Designing a minibinder against an AP2 domain-containing protein from Burkholderiales

The site posed a problem of mixed chemistry: a target helix carried alanine, valine and methionine among charged side chains, with strands and loops alongside. A binder had to cover this shallow nonpolar surface while accommodating the charges around it.

Target sequence: MLYREVEIFNGDRYRVPQCIQRIDHRATHGWQLRYGGTRLFSDGSKDGSGAEAALALATRELLRRIGTLEAPTTLQSAPSANKASGLPPGISGPIVRGRAGGRARDCSLAVLLPRFGEAARRRSVYIATEGTFTQAKLRAAVKRAVAMRAEAEEAYRKAATRARRAEAKVIRAMLLAGEFRRRAPREAKKAA

Starting binder, 63 residues: DEKYDKMSDKEAAKEFRKLFRKYGFEPEYIDAFQSYFPGSRRSFLSNPDAEEKVKKYKEIIDQ

All structures and binding outcomes here were computational estimates, and none was measured. A script chose the substitutions, and each candidate was built from and compared with the incumbent, the best design up to that point. Substituted residues always belong to the binder, and the residues they touched to the target.

Candidate 1. K53N replaced a lysine in binder helix 5 that formed a salt bridge with target E179. Predicted affinity fell, and the starting design remained the incumbent. No reliable pose emerged. Asparagine is shorter and neutral, so losing the charge pair was the likely cost.

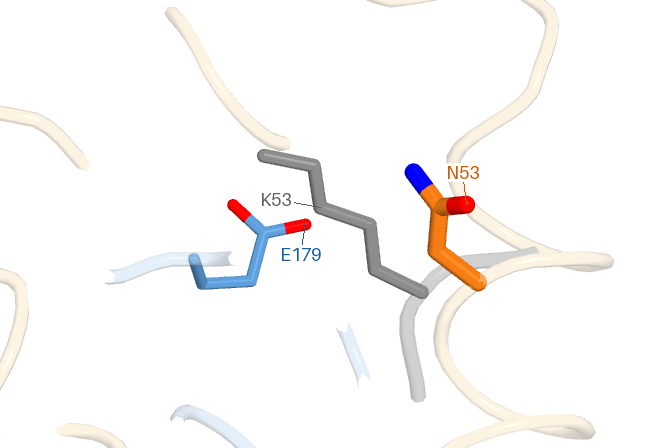
K53N near target E179, with the old side chain gray, the new one orange and target residues blue. These views use one predicted model apiece and draw its polar contacts as dashes; the text goes by what most predictions agree on, which may be fewer bonds.

Candidate 2. Y36F and F37H altered neighbors in helix 3. Y36 had packed against target Y3, E167, I171 and M174 and hydrogen-bonded to E167, while F37 touched M174. The pair was inferior by the score and was dropped. Its placement was uncertain. A more polar ring beside M174 may have been unfavorable, but the two substitutions were not separated here.

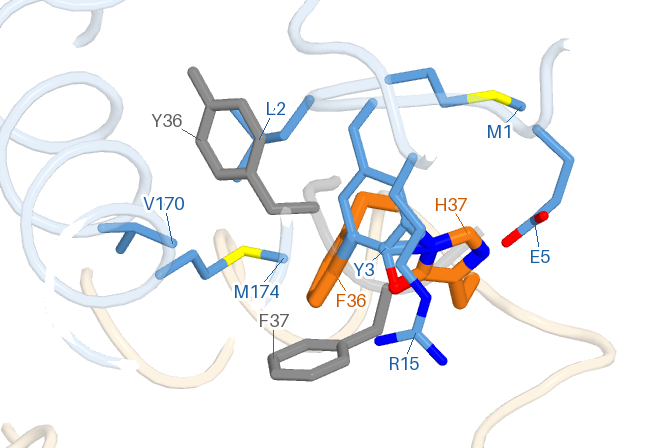
Y36F and F37H near target Y3, R15, V170 and M174.

Candidate 3. Y29G and Y36A removed two helix 3 rings, the first resting on target A166 and K169, the second spanning Y3, E167, I171 and M174. Predicted affinity fell, and neither was kept. The complex could not be modelled with confidence. Both substitutions gave up packing surface, and glycine may also have loosened the helix.

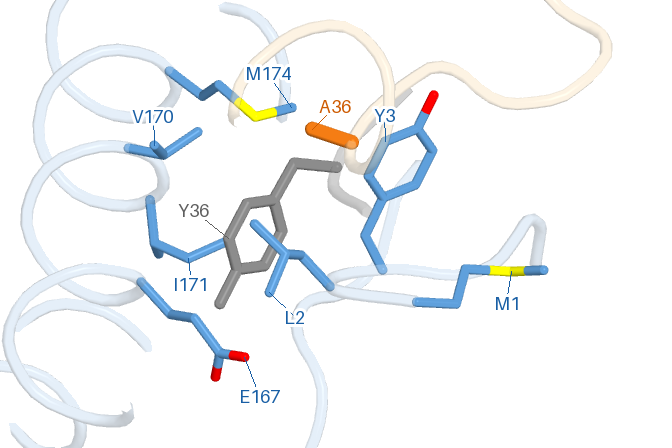
Y36A near target Y3, E167, I171 and M174.

Candidate 4. P38F changed a loop proline that lay against target R15. This candidate was inferior by the score and was set aside. With no dependable pose, the cause stayed unclear, though a bulky ring may have fitted poorly beside the target strand.

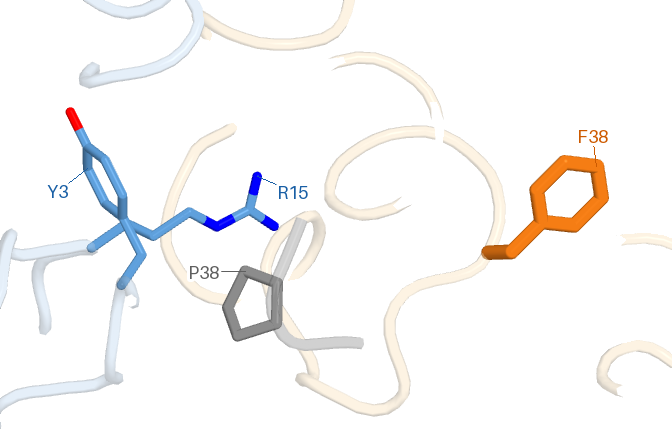
P38F overlaid on the incumbent's pose, near target Y3 and R15.

Candidate 5. P38Q revisited the proline beside target R15, while I61V shortened a helix 5 residue touching K169, V170 and A173. Predicted affinity rose, and both entered the incumbent. Q38 made a backbone hydrogen bond to R15, and V61 retained only the K169 contact. The new bond may have outweighed the lost packing, but neither substitution was tested alone.

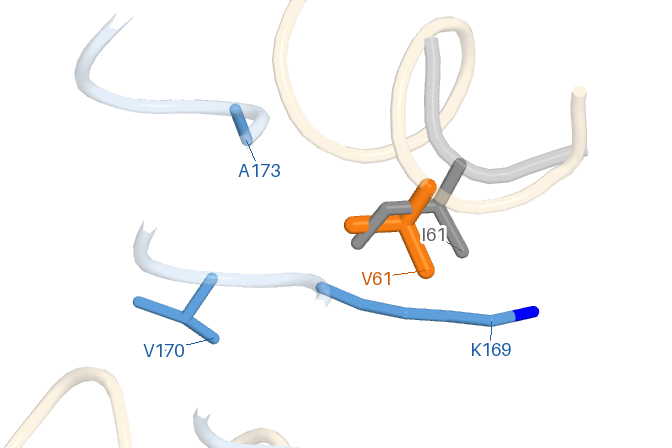
I61V near target K169, V170 and A173.

Candidate 6. Y57D replaced a helix 5 tyrosine that packed on target M174, A177 and E179 and hydrogen-bonded to E179. Predicted affinity fell sharply, so the tyrosine stayed. No convincing pose remained. Losing the ring probably removed both packing and reach, and a carboxylate near E179 could have added repulsion.

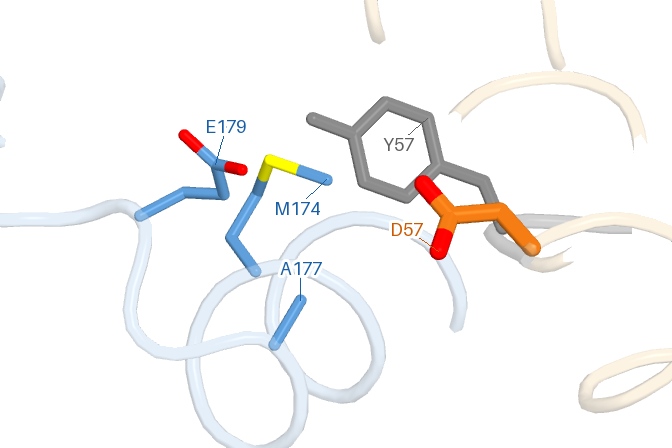
Y57D overlaid on the incumbent's pose, near target M174, A177 and E179.

Candidate 7. D1E, F33I, Y36H and Q63S came together. D1 had no steady contact, F33 covered target V170 and M174, and Q63 grazed R172. Y36 now lay against Y3, R15, M174 and F180, with backbone-mediated hydrogen bonds to R15 and E179. The combination was far inferior by the score and was discarded. Its binding mode was unresolved. Replacing the two large rings was a plausible cause, though no substitution was isolated.

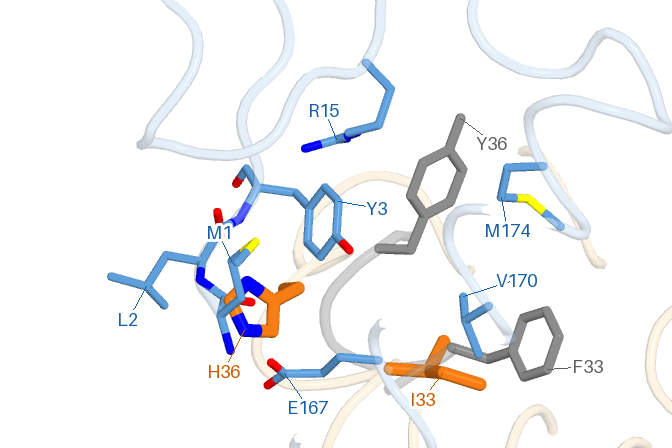
Y36H and F33I overlaid on the incumbent's pose, near target Y3, R15, V170 and M174.

Candidate 8. F33L alone changed the helix 3 ring over target V170 and M174. Predicted affinity fell steeply, and F33 was retained. The model gave no trustworthy pose. Because leucine is also hydrophobic, the patch seemed to need phenylalanine's size and flat shape as well.

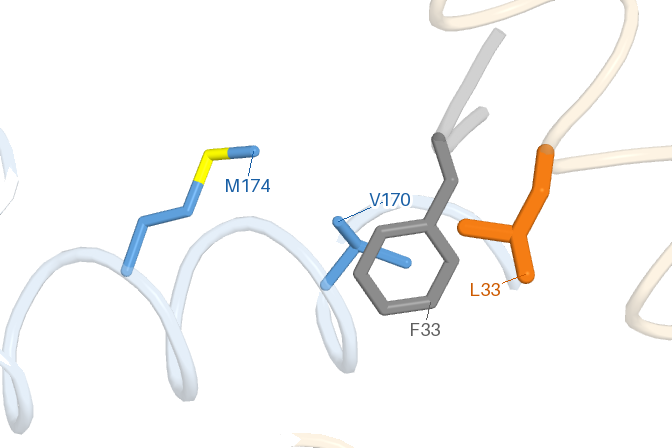
F33L near target V170 and M174.

Candidate 9. F33W and F37Y enlarged two rings that shared target M174, with F33 also touching V170. By the score the result was far inferior, and the incumbent stood. No firm placement was found. The indole may have crowded the patch, or the added hydroxyl may have lacked a partner.

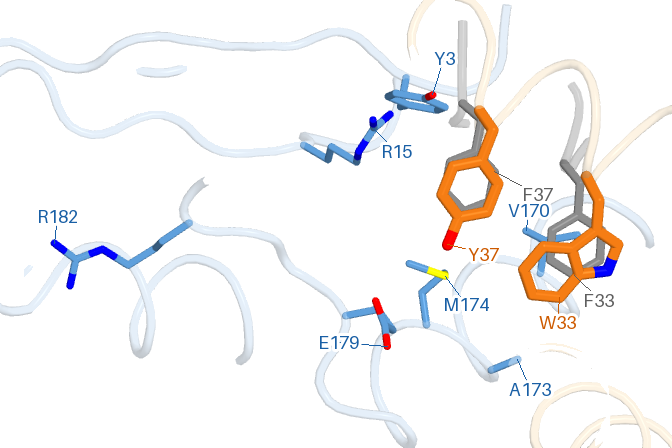
F33W and F37Y near target V170, A173, M174 and E179.

Candidate 10. F37W enlarged the ring on target M174, and K53E reversed the charge paired with E179. A large fall in predicted affinity ruled the pair out. The pose was uncertain. Repulsion from E179 would agree with candidate 1, although tryptophan's bulk could also have contributed.

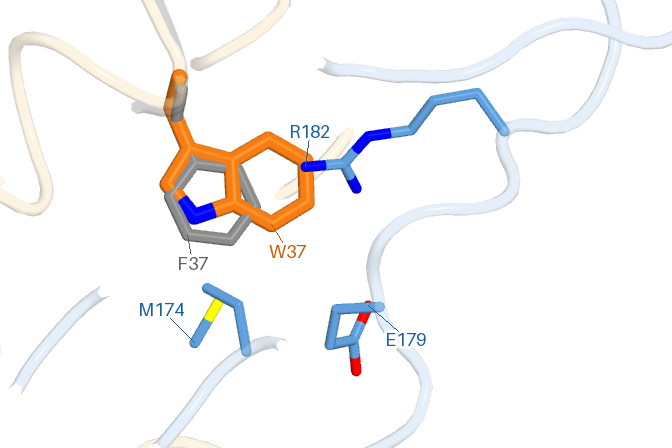
F37W overlaid on the incumbent's pose, near target M174, E179 and R182.

Candidate 11. Y57N put a neutral amide in place of the tyrosine that touched target M174, A177 and E179. It was far inferior by the score and was not adopted. Again no pose was reliable. Since asparagine fared badly without aspartate's charge, the missing ring and hydroxyl offered the simplest explanation for both results.

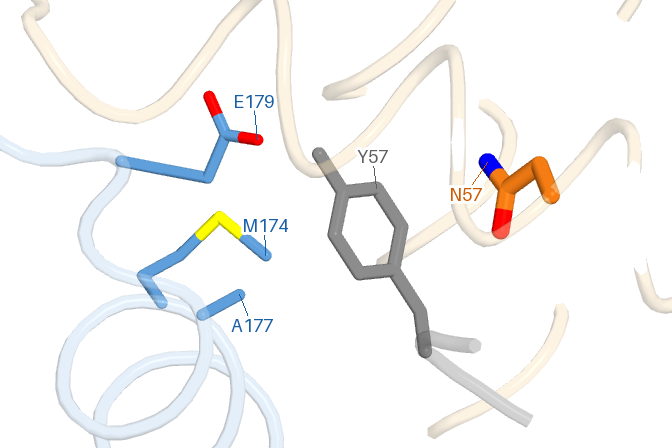
Y57N overlaid on the incumbent's pose, near target M174, A177 and E179.

Candidate 12. F33L, at the ring over target V170 and M174, was paired with I60F, at a helix 5 residue resting on A173 and L176. Predicted affinity fell heavily, and both were dropped. The binder could not be placed securely. F33L had been costly alone, so this showed only that I60F did not rescue it.

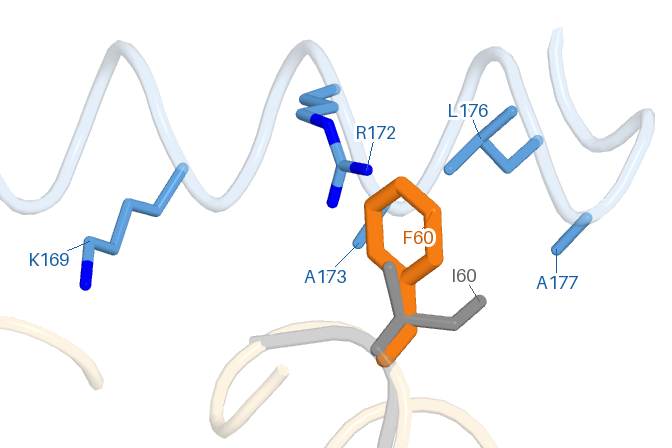
I60F overlaid on the incumbent's pose, near target A173, L176 and A177.

Candidate 13. E28A, Y29W, F33L and V61S ran along the target helix. E28 had touched target R162 and A166, Y29 had touched A166 and K169, F33 had covered V170 and M174, and V61 had met K169. The set was far inferior by the score and was rejected. No credible pose resulted. F33L could have accounted for the loss, leaving the other effects unknown.

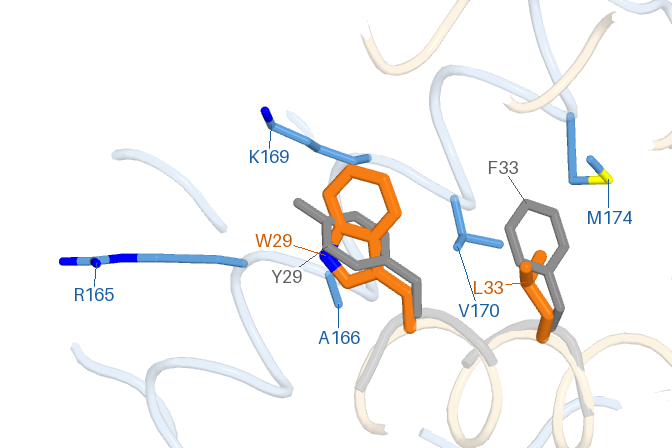
Y29W and F33L overlaid on the incumbent's pose, near target A166, K169, V170 and M174.

Candidate 14. D5S, K53R, K56N and Q63E changed four polar residues. D5 and K56 had no steady contact in the incumbent, K53 paired with target E179, and Q63 brushed R172. Predicted affinity rose, and all four were carried forward. R53 kept the E179 salt bridge, E63 formed one with R172, N56 grazed A177, and S5 stayed free of steady contacts. Binder Y36 also gained a hydrogen bond to the target Q18 backbone, and binder F37 reached R15. The added charge pair was a likely contributor, but was not isolated.

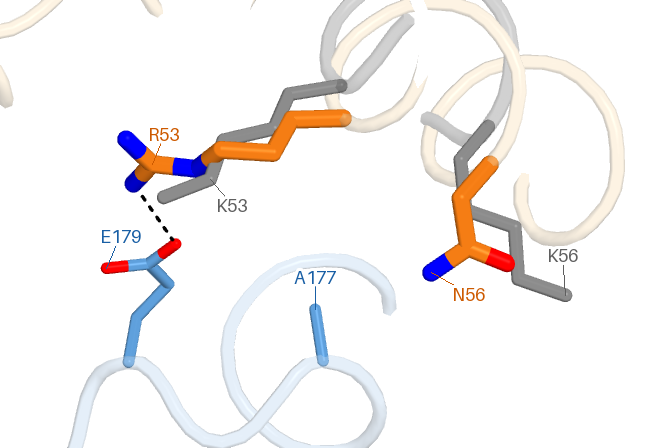
K53R and K56N near target A177 and E179.

Candidate 15. E28H, F33Y, Y36R and Y57H were combined. E28 had touched target A166, F33 had covered V170 and M174, and Y57 had packed on A173 and A177 while hydrogen-bonding to E179. Y36 had contacted Y3, P17, I171 and M174, with hydrogen bonds to R15, Q18 and E167. Predicted affinity fell a long way, and none was kept. The pose was undetermined. Making three aromatic positions more polar probably disrupted packing, though individual effects could not be assigned.

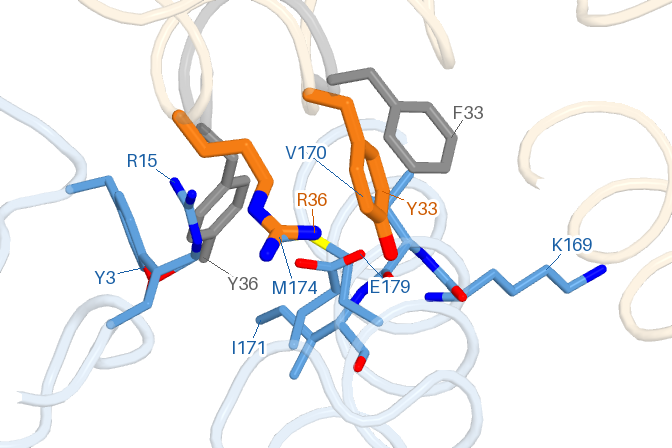
Y36R and F33Y overlaid on the incumbent's pose, near target Y3, R15, V170 and M174.

Candidate 16. Y36F alone removed the hydroxyl from the tyrosine that packed on target Y3, P17, I171 and M174 and hydrogen-bonded to R15, Q18 and E167. It was superior by the score and became the incumbent. F36 packed on Y3, R15, M174, E179 and F180, keeping only the backbone hydrogen bond to R15. Elsewhere in the binder, E28 regained its R162 contact and Q38 its backbone bond to R15, while F37 lost touch with R15. The ring apparently settled better without needing a partner for its hydroxyl. The loss in candidate 2 may therefore have reflected F37H or the earlier background.

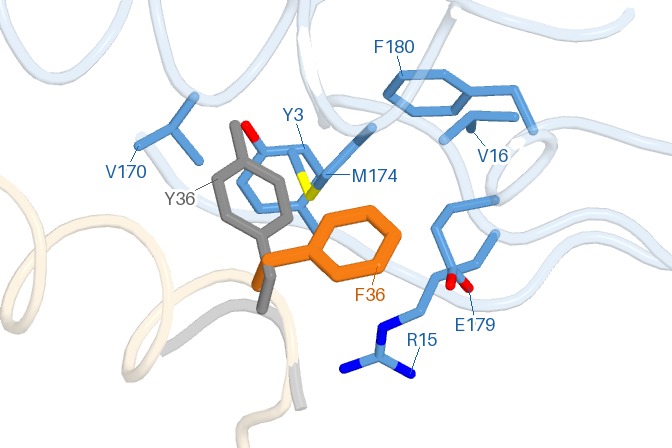
Y36F near target Y3, R15, M174, E179 and F180.

Candidate 17. Q34E added a negative charge at a helix 3 position with no steady target contact. Predicted affinity fell sharply, and Q34 stayed. E34 made no steady contact either, but the pose shifted: binder Q38 lost its backbone bond to target R15, and binder Y57 its packing on E179. Direct contacts did not explain why the pose moved.

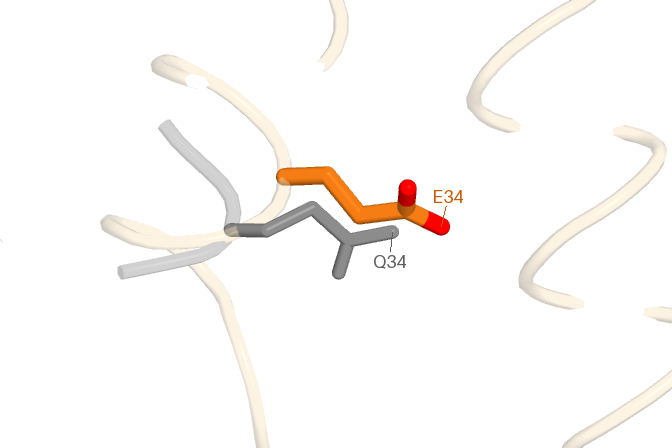
Q34E, with no target residue close enough to be drawn.

Candidate 16 was the best design overall, carrying D5S, Y36F, P38Q, K53R, K56N, I61V and Q63E. It was far superior to the start by the score, with a confidently predicted interface.

Final binder: DEKYSKMSDKEAAKEFRKLFRKYGFEPEYIDAFQSFFQGSRRSFLSNPDAEERVKNYKEIVDE

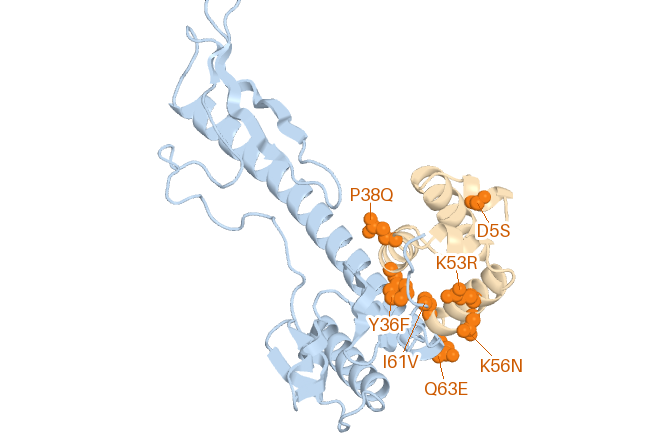
The final complex, with the target pale blue, the binder pale orange and side chains that differ from the start as orange spheres.

The predictions favored an aromatic core: binder F33 over target V170 and M174, F36 between Y3, R15, M174 and F180, and Y57 lying on A177 while hydrogen-bonding to E179. Around it they favored a positive side chain at binder position 53 for target E179 and, less certainly, a negative one at 63 for R172 and glutamine at 38 with its backbone bonded to R15. Binder E28, Y29, A32, I60 and V61 lined the target helix, and S35 bonded to the target M1 backbone, but none was tested alone.

The predictions disfavored leucine at binder position 33, short polar residues at 57, loss of the charge at 53, phenylalanine at 38 and glutamate at 34. Every candidate that replaced binder F37 also lost ground, though always with another substitution present.